# Substitutions in a minibinder against 5-formyltetrahydrofolate cyclo-ligase

The target was 5-formyltetrahydrofolate cyclo-ligase from Geodermatophilaceae.

Target sequence: MDQGDDSGGKAGLRTRVRERRAQRTPAERAAAAPALAGALLPRLGAARVVAAYVPFPEEPGYGSIPAVFTRLDARVLLPVTPAQGRELAWAVGDGRLAPGRFGVLEPMGPRLPASAVGSADVVVVPALSVALDGTRLGRGGGYYDRALLHARADAVLVALVFDGELVPSLPAEPHDRPVDVVVTPSGGWQDLRG

Starting binder sequence: MMTIEEFIEFLADDDVDEEEVLREFKEAFGFDPSDYAGDGSPGGTMTALSYVIYYMQPDIEDEEIYDRLKEKLERLRRARR

Modelled complex:
């Protein structure tokens, strides 16, 4: 039985996606980010609570996605990585980031428990790749797989990926929660629910 | 030059030069760690370790390497207090 941290072929797929992402230039990343933000923002207008994340510099949306959060009427929850274990905590995103425990920027708002994501209407999740059936290739640590156990079954799961990272198929585990929507720079908001 | 897996093993080594860590990080991941951590971060090696352990969250098959990375981060954190 494969686990989220070692799936044989998944580790190889993640490595290849990360290497391709590392080879993208800052200009390529900067061109993709406004397109992703522009496709995402209009679709979040009805949400009351959005759980999301701040992309890393090599990830899709870096530089543009945080501005989406400040333009929503919704309450935004951002993840806080724990010092121990793999259970994400949350904080209310108010537009401020400060160096956290290890010097990496974290949201400054009050800390909320792992269960806080249960209030979200939409969960924007990180992904390296997404399959047409909604299977998500995540970062590998299992943090979001665990976090999504707290999310409502009717919450809409959205992933952001670069062009070429929406693929025909990916390895899936029986208990994985597929994403409902993928957003790509060229394709915009794409509902994967069949 | 280094693959991401080779960089992780390099980063786990106790005797690495910080300027080399930063150079190899940028080559492996495509960005300078300071772009993410901001000014006033505790140092390039600590920032690289934090990124790999807590934010990149890679599939590290060798648990010994993972444990060494975490222990190294804690040692560096204590040394800077």
């Amino acid at each position: 039985m494969d686990q989220g941290d070692d799936s044989g072929g998944k580790a190889g797929l993640r490595t290849r996606v990360r290497e391709r992402r590392a080879q993208r230039t800052p200009a390529e990343r900067a061109a993709a980010a406004p397109a992703l933000a522009g496709a995402l923002l209009p679709r979040l207008g009805a949400a009351r609570v959005v759980a999301a994340y701040v992309p890393f510099p090599e990830e899709p949306g870096y530089g543009s996605i945080p501005a989406v959060f400040t333009r929503l009427d919704a309450r935004v929850l951002l993840p806080v990585t724990p010092a121990q274990g793999r259970e994400l905590a949350w904080a209310v995103g108010d537009g401020r980031l400060a160096p956290g425990r290890f010097g990496v920027l974290e949201p400054m708002g009050p800390r909320l428990p792992a269960s806080a994501v249960g209030s979200a209407d939409v969960v924007v999740v990180p992904a390296l790749s997404v399959a047409l059936d909604g299977t998500r290739l995540g970062r590998g640590g299992g943090y979001y797989d665990r976090a999504l156990l707290h999310a409502r079954a009717d919450a809409v799961l959205v992933a952001l990926v670069f062009d070429g990272e929406l693929v025909p198929s990916l390895p899936a585990e029986p208990h994985d929660r597929p994403v409902d929507v993928v957003v790509t720079p060229s394709g915009g908001w794409q509902d994967l629910r069949g | 030059m280094m693959t991401i897996e080779e960089f992780i093993e390099f980063l786990a080594d106790d005797d690495v030069d910080e300027e080399e860590v930063l150079r190899e990080f940028k080559e492996a991941f495509g960005f300078d760690p300071s772009d993410y951590a901001g000014d006033g971060s505790p140092g390039g090696t600590m920032t690289a370790l934090s990124y790999v352990i807590y934010y990149m969250q890679p599939d590290i098959e060798d648990e010994e390497i993972y444990d060494r990375l975490k222990e190294k981060l804690e040692r560096l954190r204590r040394a800077r207090r």

All structures and effects on binding were predicted rather than measured, and are at best informed guesses.

## The aromatic patch around target Phe56 and Phe102

Tyr36→Lys, in a binder loop, was predicted to be damaging relative to the starting design, which remained the parent. Tyr36 had rested against target Phe56, Pro57 and Val104, whereas the mutant could not be placed reliably on the target. A flexible, charged lysine was probably a poor replacement for a ring on this nonpolar surface.

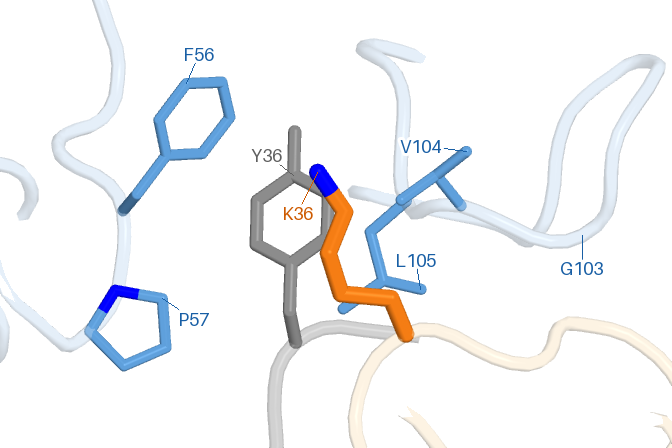
Tyr36→Lys laid onto the parent's pose, with the old side chain in gray, the new one in orange and target residues, including Phe56, Pro57 and Val104, in blue. Dashes in these pictures mark polar contacts in a single prediction; the discussion ignores those that don't recur across predictions.

Tyr54→Met, in binder helix 3, improved the modelled interface, and this mutant became the parent. Methionine kept the tyrosine's contacts with target Thr81 and Phe102, reached Val104 and Tyr143 as well, and made a backbone hydrogen bond to Arg86. Elsewhere, binder Ile53 gained a backbone hydrogen bond to target Arg86, binder Tyr55 met target Tyr143, and binder Asp59 formed a salt bridge with target Arg18. The largely hydrophobic pocket may have preferred a side chain without a polar hydroxyl.

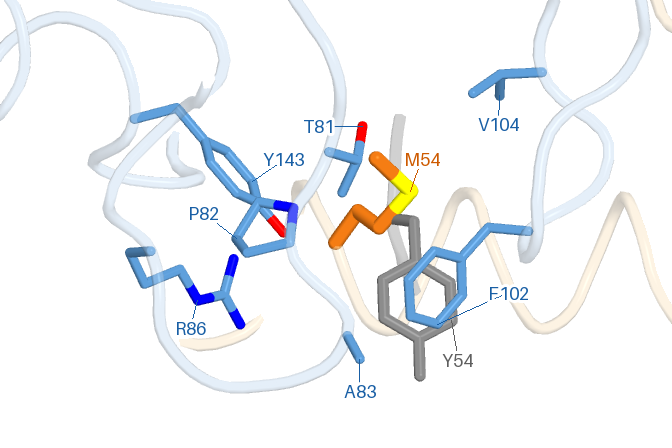
Tyr54→Met among target Thr81, Arg86, Phe102, Val104 and Tyr143.

A mutant combining Ala37→Asp with the reversion Met54→Tyr scored below the parent. Binder loop position 37 only grazed target Pro99, Gly103 and Leu105 with either side chain. Tyr54 retained target Thr81, Tyr143 and the bond to Arg86 but lost Phe102 and Val104, while binder Pro42 lost its contact with target Gly103. This agreed with the earlier preference for methionine, although the aspartate may have contributed.

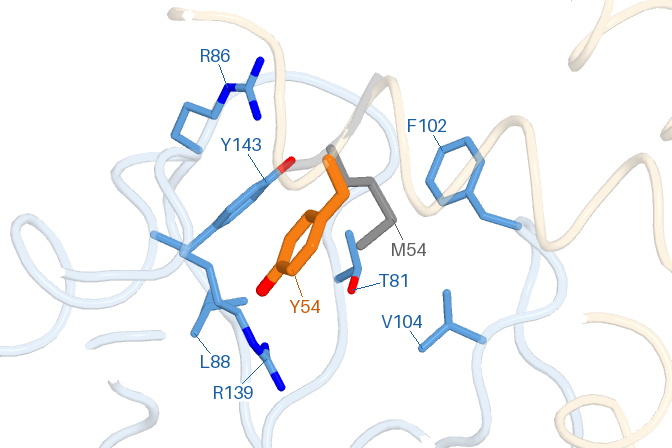
Met54→Tyr with target Thr81, Arg86, Phe102, Val104 and Tyr143.

Predicted affinity was far lower with Tyr55→Asp in helix 3. The parent's Tyr55 lay against target Phe56, Arg139 and Tyr143 and hydrogen-bonded to Arg139; the mutant had no dependable binding mode. Aspartate can pair with arginine, but its short, charged side chain presumably could not replace a ring packed among aromatic neighbours.

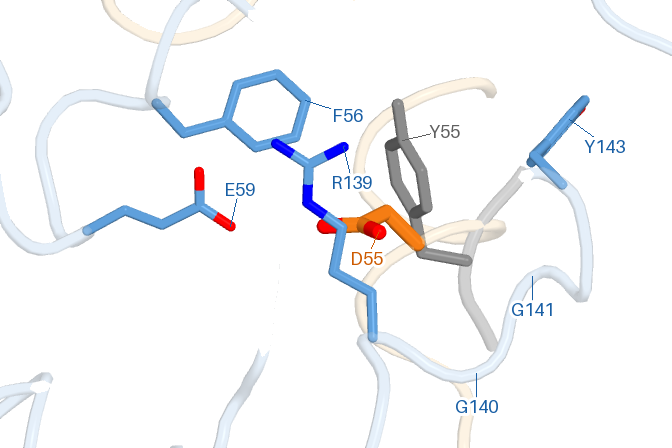
Tyr55→Asp laid onto the parent's pose, near target Phe56, Glu59, Arg139 and Tyr143.

The loop substitution Phe31→Ile strongly underperformed in silico. Binder Phe31 had covered target Pro57 and Glu58, and with isoleucine the arrangement of the complex became uncertain. Both side chains are hydrophobic, so the result suggested a need for the reach or flat face of the ring, which can stack well on proline.

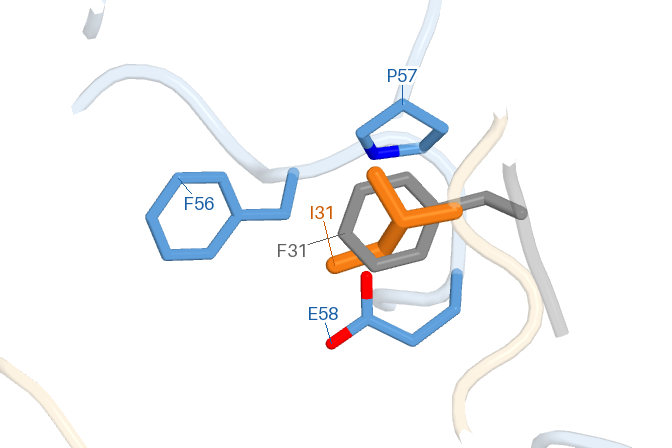
Phe31→Ile superimposed on the parent's pose, beside target Phe56, Pro57 and Glu58.

## Binder helix 3 and the preceding loop

Asp35→Met together with Tyr51→His was predicted to be severely damaging, and no well-defined complex emerged. In the parent, loop residue Asp35 only brushed target Tyr62, whereas Tyr51 in helix 3 leaned on target Phe56 and hydrogen-bonded to target Glu58. The smaller histidine may have been unable to make both interactions. That made position 51 the likelier cause, though neither substitution was tested alone.

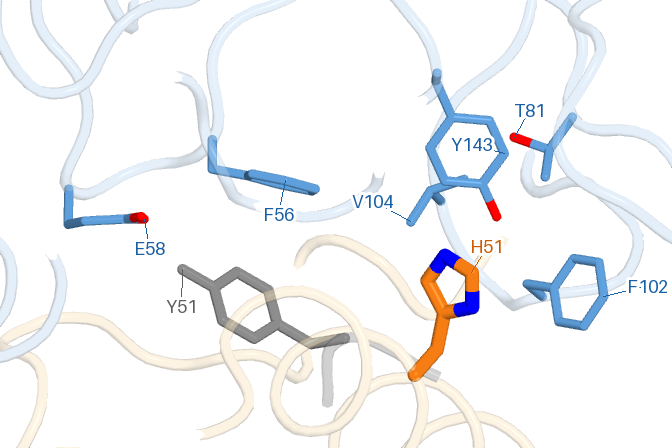
Tyr51→His laid onto the parent's pose, with target Phe56, Glu58, Phe102 and Val104.

With Tyr51→Met and Tyr55→Glu, the modelled interface deteriorated sharply. The two binder tyrosines had both contacted target Phe56 and had hydrogen-bonded to target Glu58 and Arg139, respectively. The mutant's position on the target was unresolved, plausibly because both rings were gone and a negative charge had been introduced near an acidic stretch of the target.

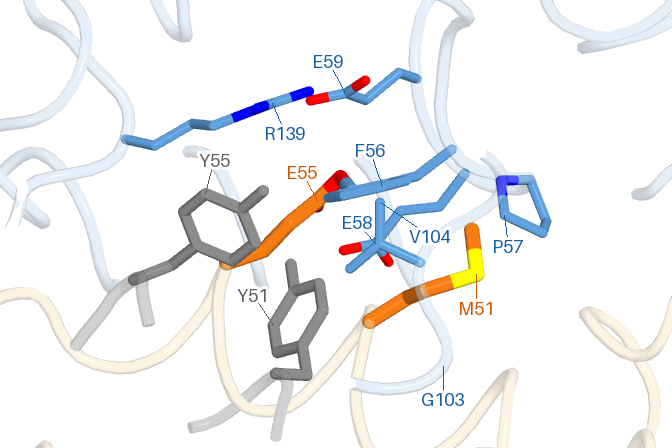
Tyr51→Met and Tyr55→Glu with target Phe56, Glu58, Glu59 and Arg139.

The pair Met54→Val and Asp59→Ala scored far below the parent and gave no trustworthy placement. Valine is shorter than methionine and less favorable in a helix, so it may have underfilled the pocket lined by target Thr81, Phe102, Val104 and Tyr143. Alanine removed the carboxylate through which binder Asp59, seated against target Ala11, had paired with target Arg14 and Arg18. Either loss could have accounted for the result.

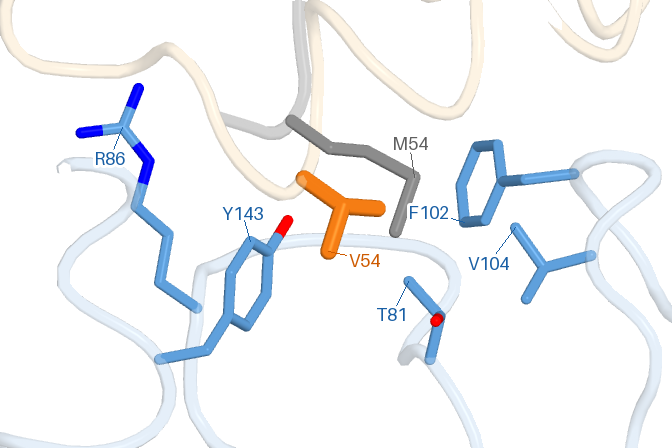
Met54→Val amid target Thr81, Arg86, Phe102, Val104 and Tyr143.

Tyr51→Phe combined with Met54→Tyr underperformed by a wide margin in silico, leaving the binder without a clear orientation. Phenylalanine kept a ring at position 51 but lacked the hydroxyl that had bonded to target Glu58. Because other designs carrying Tyr54 had still formed defined complexes, the missing hydroxyl was a reasonable suspect, perhaps compounded by the loss of methionine's packing.

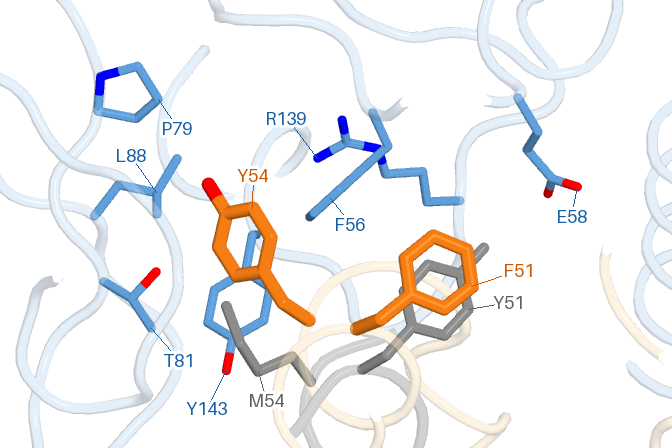
Tyr51→Phe and Met54→Tyr with target Phe56, Glu58, Thr81 and Tyr143.

Asp39→Ala in the loop and Met46→Ile in helix 3 were jointly predicted to be advantageous, and both were carried forward. Binder position 39 made only glancing contact with target Pro99 before and after. Met46 had no consistent partner on the target, and Ile46 just reached target Phe102. These marginal contacts did not explain the gain.

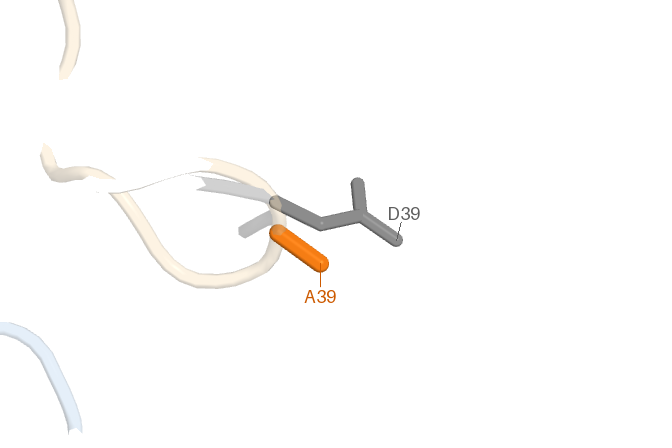
Asp39→Ala, with no target residue near enough to be drawn.

## The arginine-rich flank and the adjoining pocket

Predicted affinity was higher with Pro58→Glu, near the end of helix 3, and this mutant became the parent. Proline had simply rested on target Gly140. Glutamate kept that contact and added a salt bridge to target Arg14 and a main-chain hydrogen bond with Gly140, while binder Gln57 settled against target Arg86. Unlike proline, glutamate offers both a charge and a backbone NH, and the new interactions apparently outweighed any repulsion from nearby target Asp145.

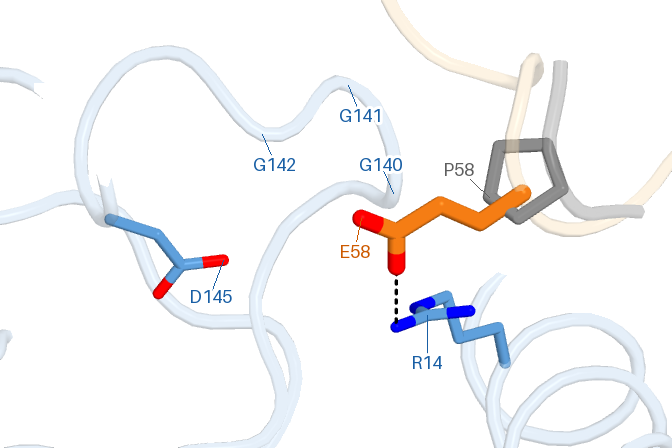
Pro58→Glu beside target Arg14, Gly140 and Asp145.

A mutant carrying Met1→Tyr and Glu58→Trp scored far below this parent. The binder's N-terminal residue made no persistent target contact in either form. Trp58 kept the main-chain bond with target Gly140 and spread over target Gly4, Asp5, Gly140, Gly142 and Asp145, but the salt bridge to Arg14 was gone. Broader contact seemed a poor exchange for charge pairing at this polar site, although an effect of Tyr1 was not excluded.

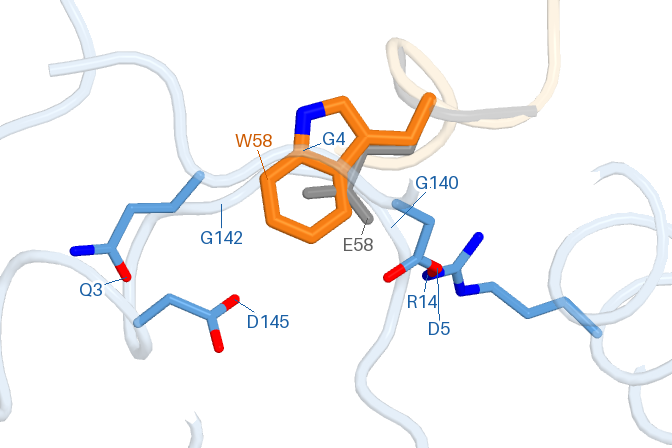
Glu58→Trp with target Gly4, Asp5, Arg14, Gly140 and Asp145.

Phe29→Leu in helix 2, made together with Met54→Phe, outperformed the parent in silico, and both substitutions were retained. Binder Phe29 had pressed against target Arg18, whereas Leu29 only skimmed target Arg18, Ala22 and Glu58. Binder Phe54 contacted target Thr81, Phe102 and Tyr143, giving up Val104 and the backbone bond to Arg86.

New interactions appeared along helix 3: Ile46 packed against target Phe102, Thr47 hydrogen-bonded to the backbone of target Gly103, and Tyr55 hydrogen-bonded to target Thr81. The gain may therefore have reflected better seating of the whole helix, and it could not be assigned to either substitution. The pocket evidently had room for a ring, consistent with the hydroxyl having been tyrosine's drawback.

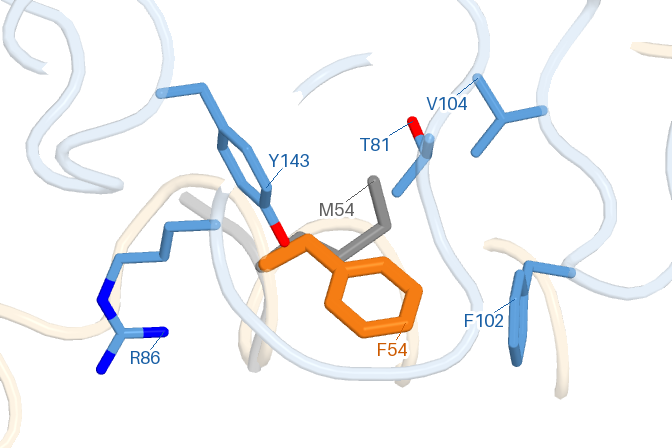
Met54→Phe among target Thr81, Arg86, Phe102, Val104 and Tyr143.

The modelled interface deteriorated greatly with Asp59→Asn and Arg77→Glu, and no reliable complex was obtained. Binder Asp59 had touched target Ala11 and formed a salt bridge with target Arg14, which neutral asparagine could not reproduce. Arg77, in binder helix 4, had lain along target Arg101 and Phe102 and hydrogen-bonded to the Arg101 backbone. Reversing its charge removed a pairing of like charges, but any benefit was presumably outweighed by losses at one or both positions.

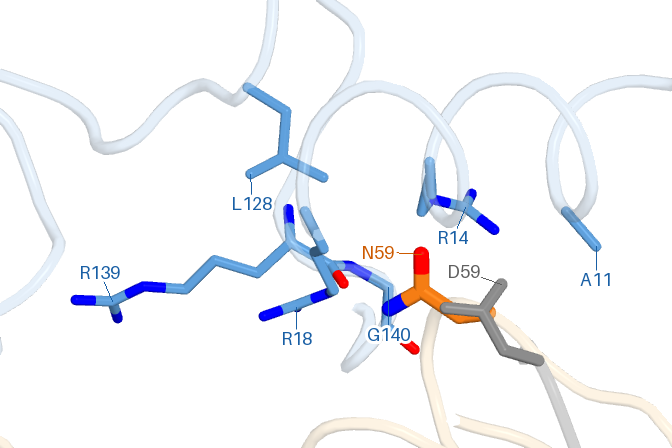
Asp59→Asn laid onto the parent's pose, near target Ala11, Arg14 and Arg18.

Tyr51→Phe with Gln57→Pro was predicted to be highly damaging, and the mutant's binding mode was left uncertain. In this parent, Tyr51 contacted target Phe56 and hydrogen-bonded to target Arg18 and Glu58. Binder Gln57 hydrogen-bonded to target Arg86 and, through its main chain, to target Gly140. Phenylalanine lacks the hydroxyl, and proline lacks both the side-chain amide and a backbone NH, so either could have disrupted these bonds.

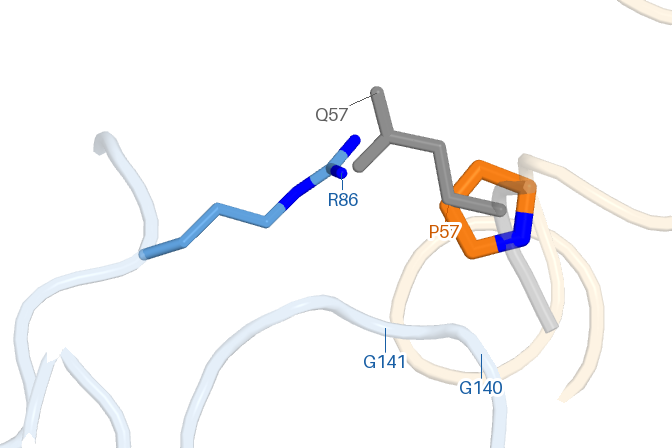
Gln57→Pro with target Arg86, Gly140 and Gly141.

## The interface as a whole

The best design carried Phe29→Leu, Asp39→Ala, Met46→Ile, Tyr54→Phe and Pro58→Glu. It scored far above the starting design, and its interface was predicted with confidence.

Final binder sequence: MMTIEEFIEFLADDDVDEEEVLREFKEALGFDPSDYAGAGSPGGTITALSYVIFYMQEDIEDEEIYDRLKEKLERLRRARR

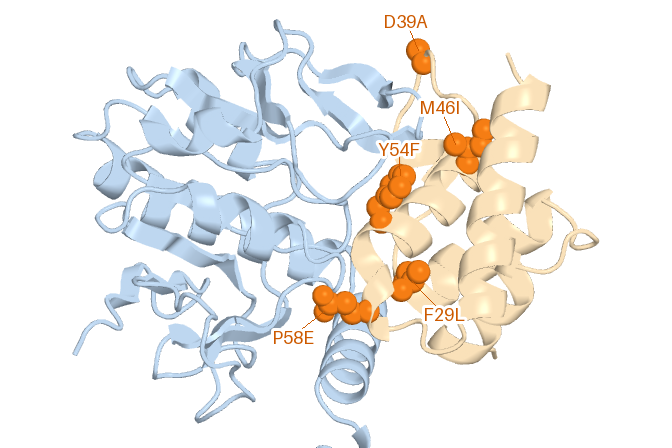
The whole final complex, with the target in pale blue, the binder in pale orange and side chains that differ from the start as orange spheres.

The predictions favored a binder that surrounded target Phe56 with aromatic rings, supplied by Phe31, Tyr36, Tyr51 and Tyr55. Single substitutions supported this at positions 31, 36 and 55, while the case for Tyr51 and its hydroxyl rested on double mutants. At binder position 54, facing target Thr81, Phe102 and Tyr143, they favored a sizeable nonpolar side chain: methionine or, alongside Leu29, phenylalanine.

Near target Arg14, the predictions favored acidic residues at the end of helix 3, namely Glu58 and, on the evidence of double mutants, Asp59. Binder Gln57 and Arg77 contributed hydrogen bonds that also appeared worth preserving. The changes to avoid were charged replacements for Tyr36 or Tyr55 and a branched aliphatic residue in place of Phe31, and probably also removal of the Tyr51 hydroxyl or the exchange of a salt bridge for bulk.